Designing a minibinder against an RES domain-containing protein

A tryptophan on a helix is the landmark of this site on an RES domain-containing protein from Pseudomonadota, and a 76-residue minibinder wraps side chains around it. All structures and changes in binding described here come from computer prediction, with nothing measured in the lab.

Target sequence: MVFRPDAATRVYRIVHSRFPPFDGSGTYQWGSRWVSPGRQVVHAADTYALAVLENLVHWQTNVLPSALVCVEATIPAEMQQEQVDDIDPRALGSLDLAATRAHGDDWYDRRRTAVLWVPSAVSPYERNVLFNQAHEDFTMIEVAAPLPAVVDRRLVREPGGGEG

Starting binder: QDLYKKLSEEKKEELLKLAVKFKKENAEKNPYSEAFNKSEEEVEKIFKQSPYIDIIMDEIIEVMIAQGKLKEELLQ

Modelled complex:
Amino acid sequence: MVFRPDAATRVYRIVHSRFPPFDGSGTYQWGSRWVSPGRQVVHAADTYALAVLENLVHWQTNVLPSALVCVEATIPAEMQQEQVDDIDPRALGSLDLAATRAHGDDWYDRRRTAVLWVPSAVSPYERNVLFNQAHEDFTMIEVAAPLPAVVDRRLVREPGGGEG
Amino acid sequence: QDLYKKLSEEKKEELLKLAVKFKKENAEKNPYSEAFNKSEEEVEKIFKQSPYIDIIMDEIIEVMIAQGKLKEELLQ
């Protein structure tokens, strides 16, 4: 579904401080659940909490790199956006990425919008957001200066900790 | 800091092979991983082609040390 909100929307990306803060090179090289390799797509989360959760799942051991930063991006009011409405929920959790990549690749390749909202496989009542870096509207996304990614210590293991 | 960049080519290759195995081991536990269903050769190729390899390796080395899977002595 394509829509145009009347208010600005803030989204959050956690990335290593030495990377460009709002750059799709990782997705270009690896692909993601929603796009095949070769597409320059920036991923962010609807909330900071979801961004933290996505990173914890990524590293799997509740150990996070120490140099992570939070990048807040603002989607301006009145920008045309798109959301995924018609995906089989079983495809969201599937090891076969064909269905989700079919949606994302089509969105990217046709350059309909710079912004695609997708359901989170990690937190199914919440959404992640994709930004098409090749779309002309991408430059209208306002990217704030990175801040340290603060994560409650109870969510992570101490470095070098052994199993007791 | 720029740890990986400053290593000898021999040490870089040794750590790269360890990082590839680490990425694959994590992918076996996480079907949502970008390395899921990729061979070690494919993962190694992606790492070597990355313009951010030095940053990626520093990040992976830090996590491997924190998990007890790599000893700091190997970085010398």

That tryptophan is the target's W30, initially surrounded by binder K23, E34, A35, K38, V43, I46 and F47. The binder's third helix runs across target H16, R18, F19, W59 and P65, while its loop after the first helix reaches target R33 and L95. Each mutant is compared with the parent sequence, the best design so far, and its edits are kept only if it improves on that parent.

Problem: What does E34Y+I46L do, in the binder's loop and second helix?

Solution: Predicted affinity is lower. Both new side chains still touch target W30, with the tyrosine also reaching target G31 and S32, and the leucine reaching target Q29. Binder K23 loses W30, however, so the new shapes may disturb the fit around the ring.

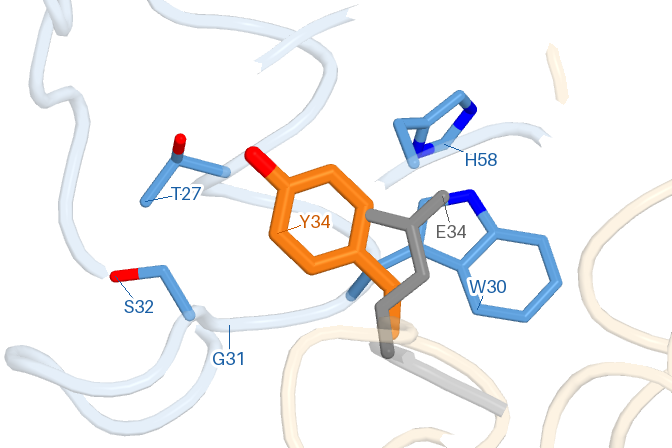
E34Y beside target W30, G31 and S32, with the old side chain gray, the new one orange and target residues blue. The close-ups each come from a single predicted structure, whose polar contacts are dashed; only those that persist from model to model count as bonds in the text.

Problem: How does N30E+S50L+I65V fare?

Solution: Computed binding goes down. Binder N30 hydrogen-bonds to the backbone of target V57 and rests against target Q60, whereas glutamate, which lacks the amide's hydrogen-bond donor, only grazes them. That loss may outweigh the leucine's new packing on target Q29. Binder K38 also leaves target W30, and binder position 65 has no lasting contact either way.

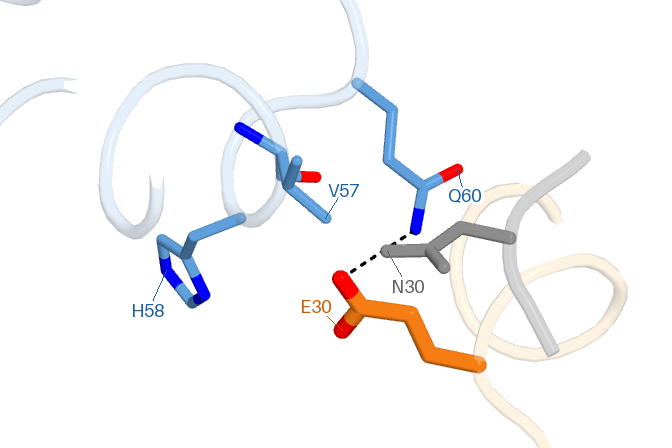
N30E near target V57, H58 and Q60.

Problem: What follows from Y32F+V43A, which trims a loop residue and a helix residue?

Solution: The mutant is predicted to bind worse. Without the hydroxyl, the ring keeps target R33 but loses target G93 and A121. The alanine still touches target W30, though with less surface to offer, and binder K23 trades W30 for a hydrogen bond to target H58. Either edit could be responsible.

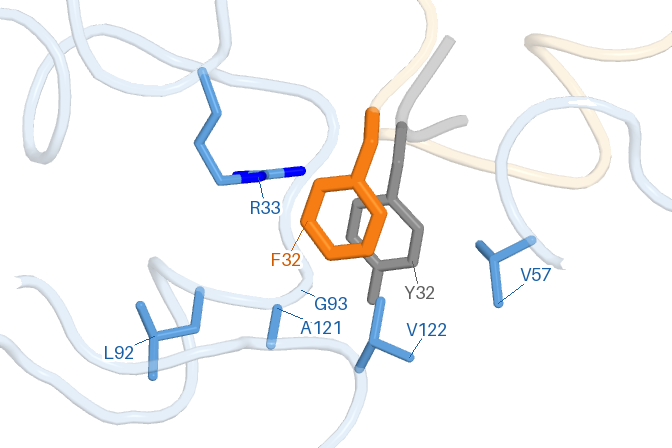
Y32F among target R33, G93 and A121.

Problem: What is the effect of D2N+F47Q+E59K?

Solution: Predicted affinity is much lower, and no reliable bound arrangement emerges. In the parent sequence, D2 forms a salt bridge with target R18, F47 packs against target W30, and E59 lies on target H16, W59 and P65. Removing a charge partner, removing a ring and reversing a charge could each be costly.

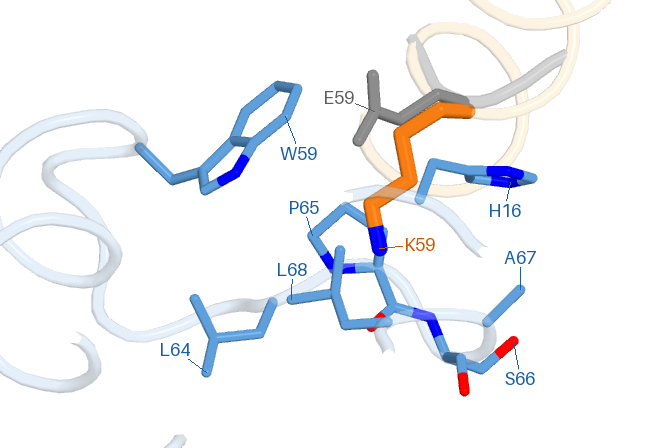
E59K laid onto the parent's pose, near target H16, W59 and P65.

Problem: How does K23M+F36L compare?

Solution: The pair is computed to be unfavorable. Leucine keeps the phenylalanine's contact with target L95, but methionine does not hold target W30 as the lysine does. A lysine can lay its chain and positive tip against an aromatic ring, and losing that is a plausible cause.

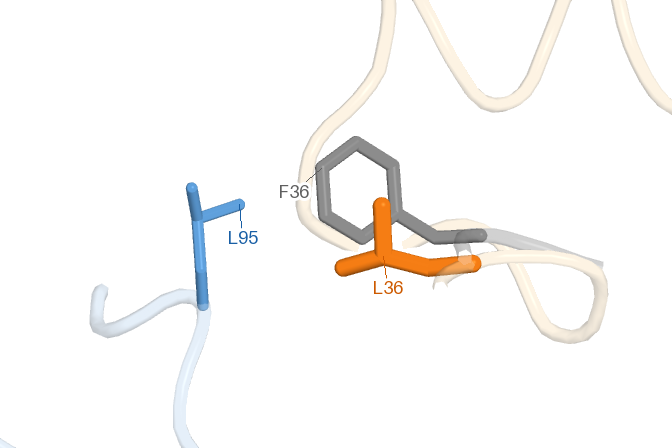
F36L next to target L95.

Problem: What does Q1M+I55V do, at the binder's N-terminus and third helix?

Solution: Computed binding goes up, and this mutant becomes the parent sequence. Where Q1 only brushes target R18, M1 makes a backbone hydrogen bond to it. Valine keeps the isoleucine's packing on target H16, R18 and F19 with less bulk. The gain may come from either edit.

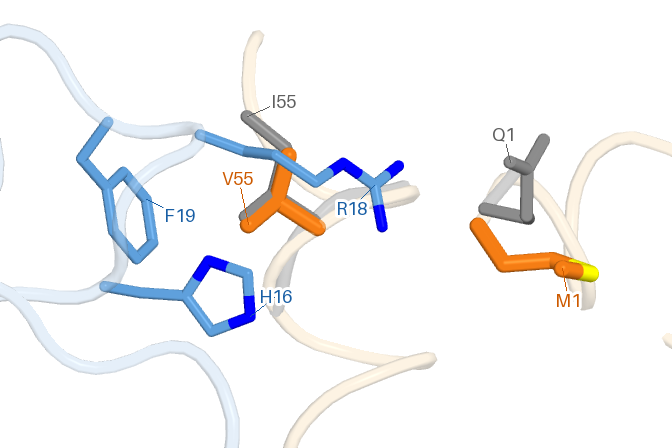
I55V and Q1M beside target H16, R18 and F19.

Problem: What happens with N26H+Y32I+E59D?

Solution: It is predicted to bind much worse, even though the histidine adds a hydrogen bond to the backbone of target W59 and the aspartate adds one to target H16. In this parent, Y32 packs on target R33, G93 and L97 and bonds to the backbone of target L92 and L95. Isoleucine hardly reaches the target, which suggests that the loop loses an anchor.

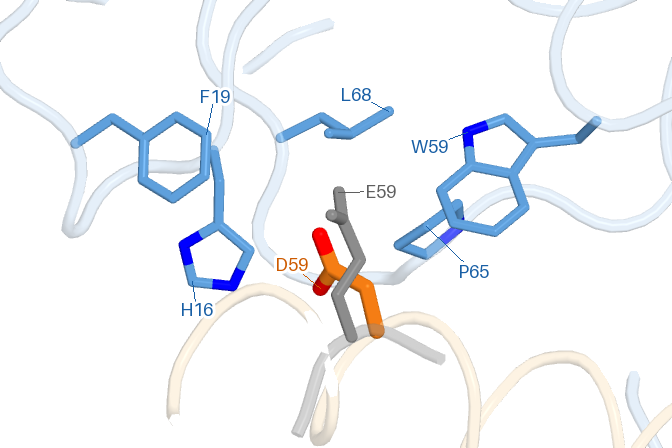
E59D among target H16, W59 and P65.

Problem: How does Y32M+P51E+D54R turn out?

Solution: Predicted affinity is lower. Methionine touches only target A121, giving up the tyrosine's hydrogen bonds and its contact with target R33. Binder positions 51 and 54 have little contact before or after, so position 32 is the likeliest cause, although the new arginine also brings a positive charge near target R18.

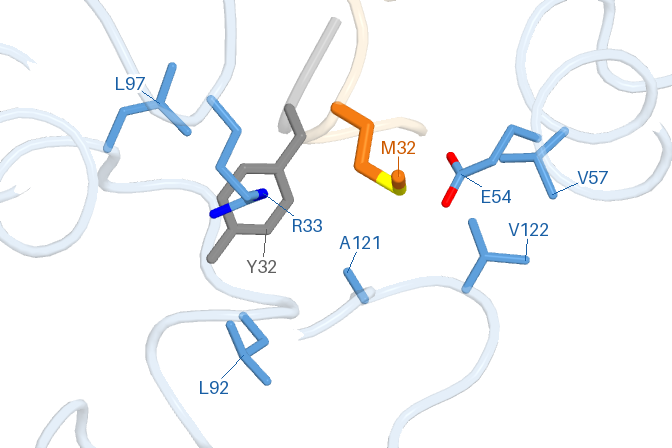
Y32M near target R33, L92 and A121.

Problem: What comes of V55I+V63I, each adding a carbon on the third helix?

Solution: Computed binding goes down. Binder I55 touches the same target residues as the valine, and binder I63 adds target L64 to its contacts with target W59, V63 and P65. The contacts do not explain the decline, though this face may have little room for extra bulk.

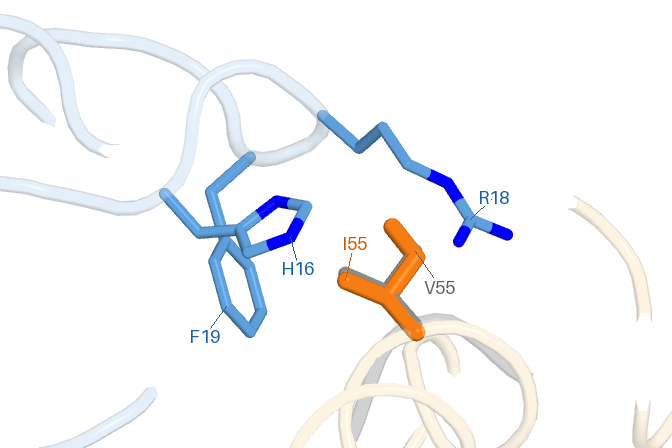
V55I against target H16, R18 and F19.

Problem: What is the result of N26L+E34P+E59M?

Solution: The set is computed to be favorable, and all its edits pass into the parent sequence. Leucine keeps the backbone hydrogen bond to target Q60 and adds packing there. Proline stays on target W30 and may stiffen the loop. Methionine adds target F19 to the contacts with target H16, W59 and P65, a largely nonpolar patch that probably suits it better than a charged group.

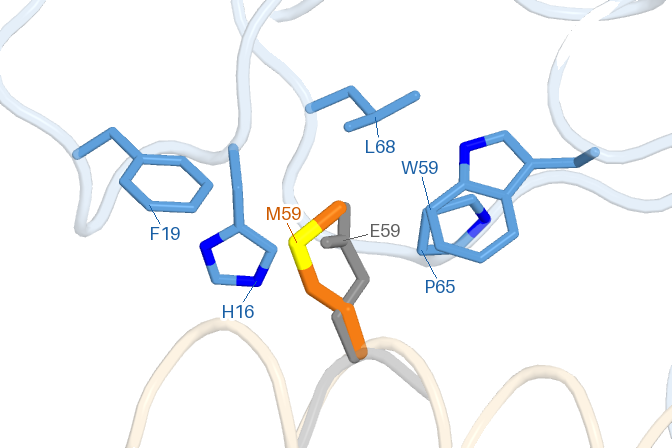
E59M among target H16, F19, W59 and P65.

Problem: How does K23R+E62K perform, in the first and third helices?

Solution: Predicted affinity is far lower, with no dependable pose for the complex. The parent's E62 packs on target P65 and S66 and hydrogen-bonds to both the side chain and backbone of S66. Lysine cannot accept such bonds. Whether arginine could replace binder K23 on target W30 remains unresolved.

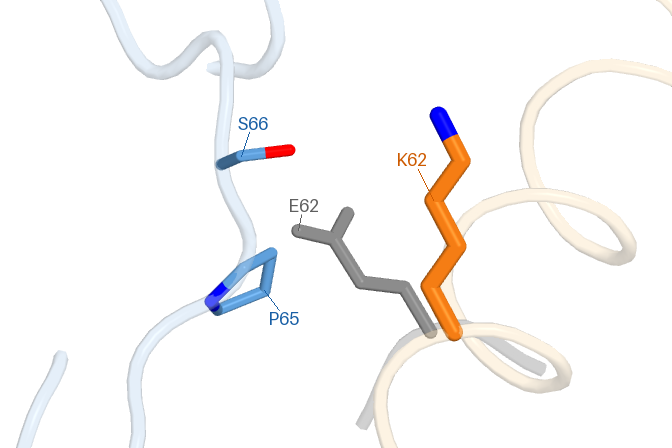
E62K beside target P65 and S66.

Problem: What does K23W+Y52N change?

Solution: Computed binding drops sharply. The new tryptophan reaches target W30, H58 and W59, but binder I60 loses target W59, perhaps because the bulky ring shifts the fit. Asparagine keeps target F19 yet loses target P20, which the tyrosine covers.

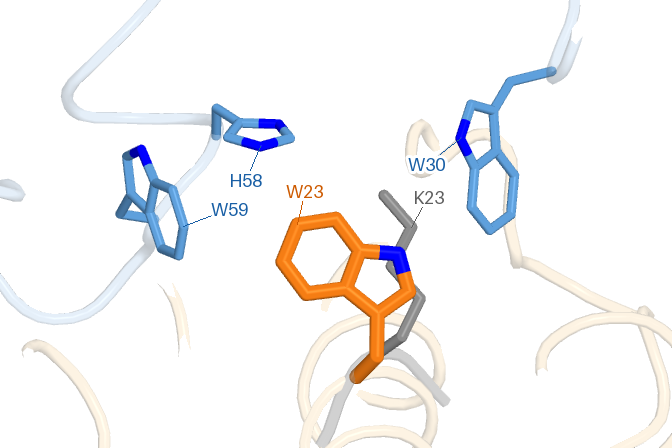
K23W near target W30, H58 and W59.

Problem: Where does S50T+E62V lead?

Solution: The mutant is predicted to bind far worse and has no trustworthy placement on the target. Binder S50 only skims target Q29, and threonine is a modest change. Suspicion therefore falls on the valine, whose side chain cannot hydrogen-bond to target S66.

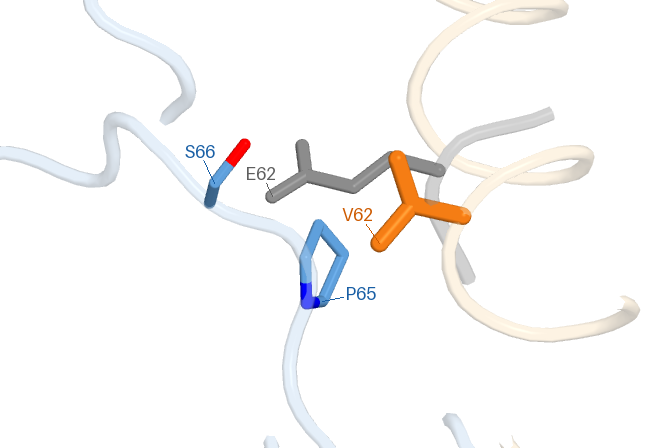
E62V beside target P65 and S66.

Problem: How is binding affected by Y52F+E62P+V63K?

Solution: The combination is computed to be strongly unfavorable, and its pose is uncertain. Proline removes the side chain that bonds to target S66 and may kink the third helix. Lysine puts a charge where valine meets target W59, V63 and P65. The effect of losing the tyrosine hydroxyl cannot be separated from these.

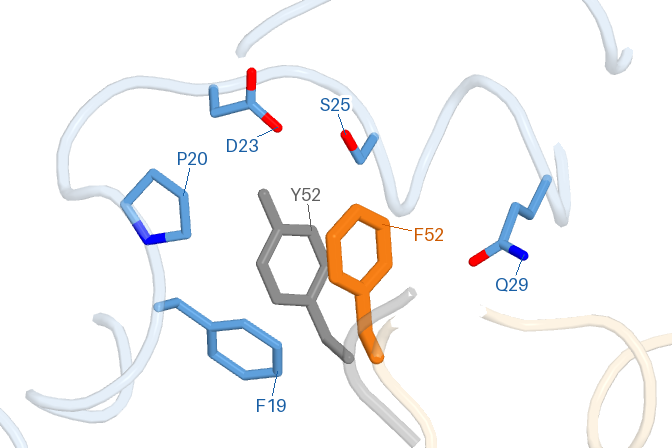
Y52F laid onto the parent's pose, near target F19 and P20.

Problem: What about P34N+E62R?

Solution: Predicted affinity is much lower. Asparagine still touches target W30, but arginine makes no stable contact, so the bonds to target S66 disappear. Nearby, binder I60 loses target W59 and binder V63 loses target V63. New contacts from the loop do not compensate, which suggests that the glutamate helps seat the third helix.

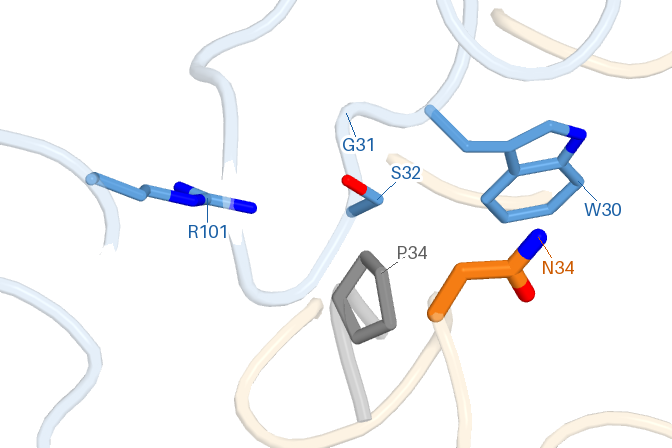
P34N near target W30, G31 and S32.

Problem: What does Y52H+I56T+E62M yield?

Solution: Computed binding goes down steeply, leaving no convincing model of the complex. Histidine and threonine are more polar than the residues they replace on target F19, and methionine is a poor hydrogen-bond partner for target S66. Both patches are probably weakened.

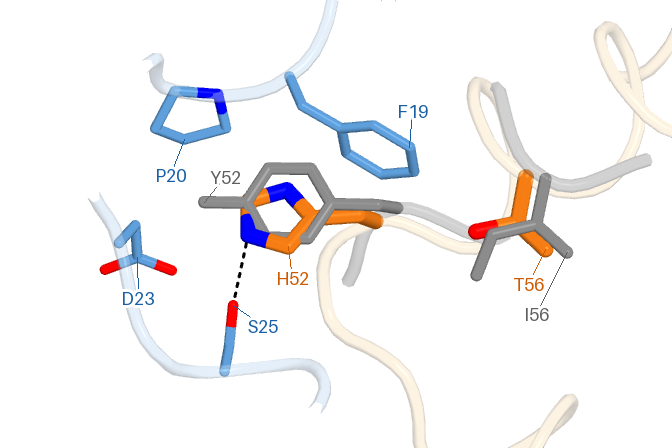
Y52H and I56T near target F19 and P20.

Problem: How does Y32R+Q67Y measure up?

Solution: It is predicted to bind much worse. The arginine bonds to the backbone of target A121 but sits close to target R33, where like charges probably repel. The new tyrosine packs on target T61 and R157 at the expense of the glutamine's hydrogen bond to T61.

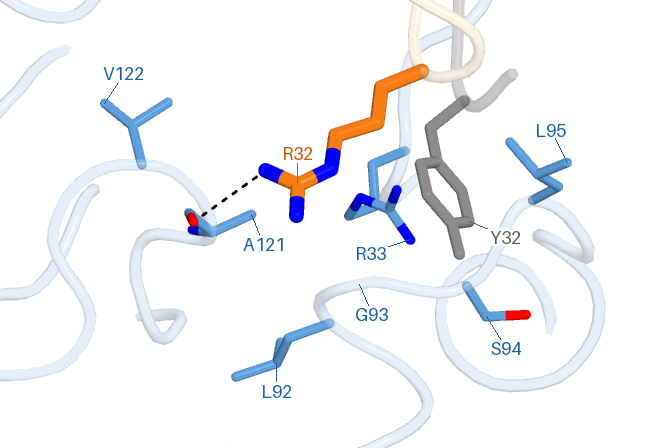
Y32R near target R33, G93 and A121.

Problem: What happens with Y32N+F36R, both in the binder's loop?

Solution: Predicted affinity is higher, and both edits join the parent sequence. Asparagine gives up the tyrosine's contacts with target G93 but hydrogen-bonds to target R33, as does the backbone of binder P31. R36 packs on target L95, which F36 no longer holds in the parent, and binder L26 gains target W59. The loop appears to settle differently, though neither edit is tested alone.

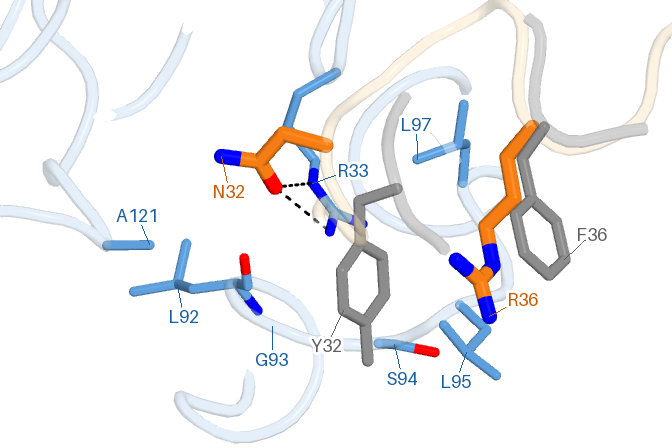
Y32N and F36R near target R33, G93 and L95.

Problem: What is the outcome of L26Q+Y52L?

Solution: The pair is computed to be unfavorable. Glutamine hydrogen-bonds to the backbone of target W59 but loses the leucine's packing on target W59 and Q60. Leucine at binder position 52 keeps target F19 without reaching target P20, and binder I60 loses target W59. Reduced nonpolar packing is a likely explanation.

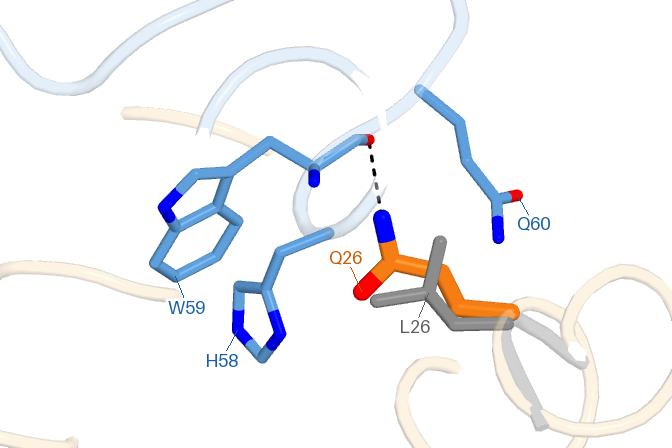
L26Q beside target H58, W59 and Q60.

The best design overall carries Q1M+N26L+Y32N+E34P+F36R+I55V+E59M. It is predicted to bind far better than the starting binder, and its interface is modelled with confidence.

Final binder: MDLYKKLSEEKKEELLKLAVKFKKELAEKNPNSPARNKSEEEVEKIFKQSPYIDVIMDMIIEVMIAQGKLKEELLQ

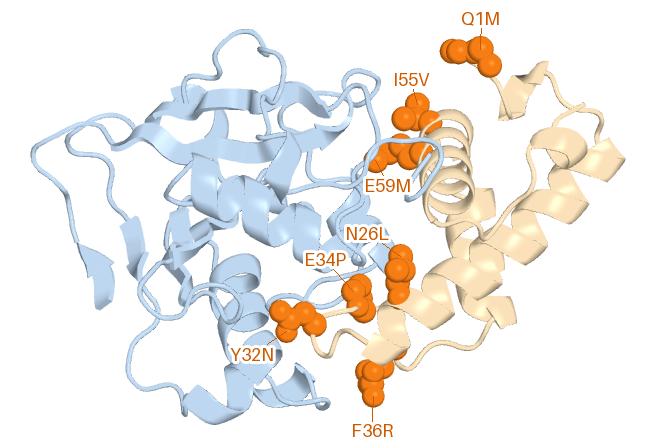
The final complex, with the target pale blue, the binder pale orange and side chains that differ from the start as orange spheres.

What does this target want from a binder? Because edits always come in groups, preferences at single positions are inferences. The predictions favor enclosing target W30 with binder K23, P34, A35, K38, V43, I46 and F47. Over target H16, F19, P20, W59 and P65, they favor a largely nonpolar face: leucine at binder position 26, tyrosine at 52, valine at 55 and 63, isoleucine at 56 and 60, and methionine at 59.

Polar partners border that face. Binder D2 and D58 pair with target R18, binder Q67 bonds to target T61, and binder N32 bonds to target R33 while R36 lies on target L95. The clearest preference is for glutamate at binder position 62, facing target S66, since every mutant that replaces it is predicted to bind far worse.

The predictions argue against positive charge at binder positions 32, 59, 62 and 63, against purely nonpolar side chains at 32, and against replacing binder K23 or Y52. Extra contacts alone are a poor guide, as several mutants gain them while computed binding goes down.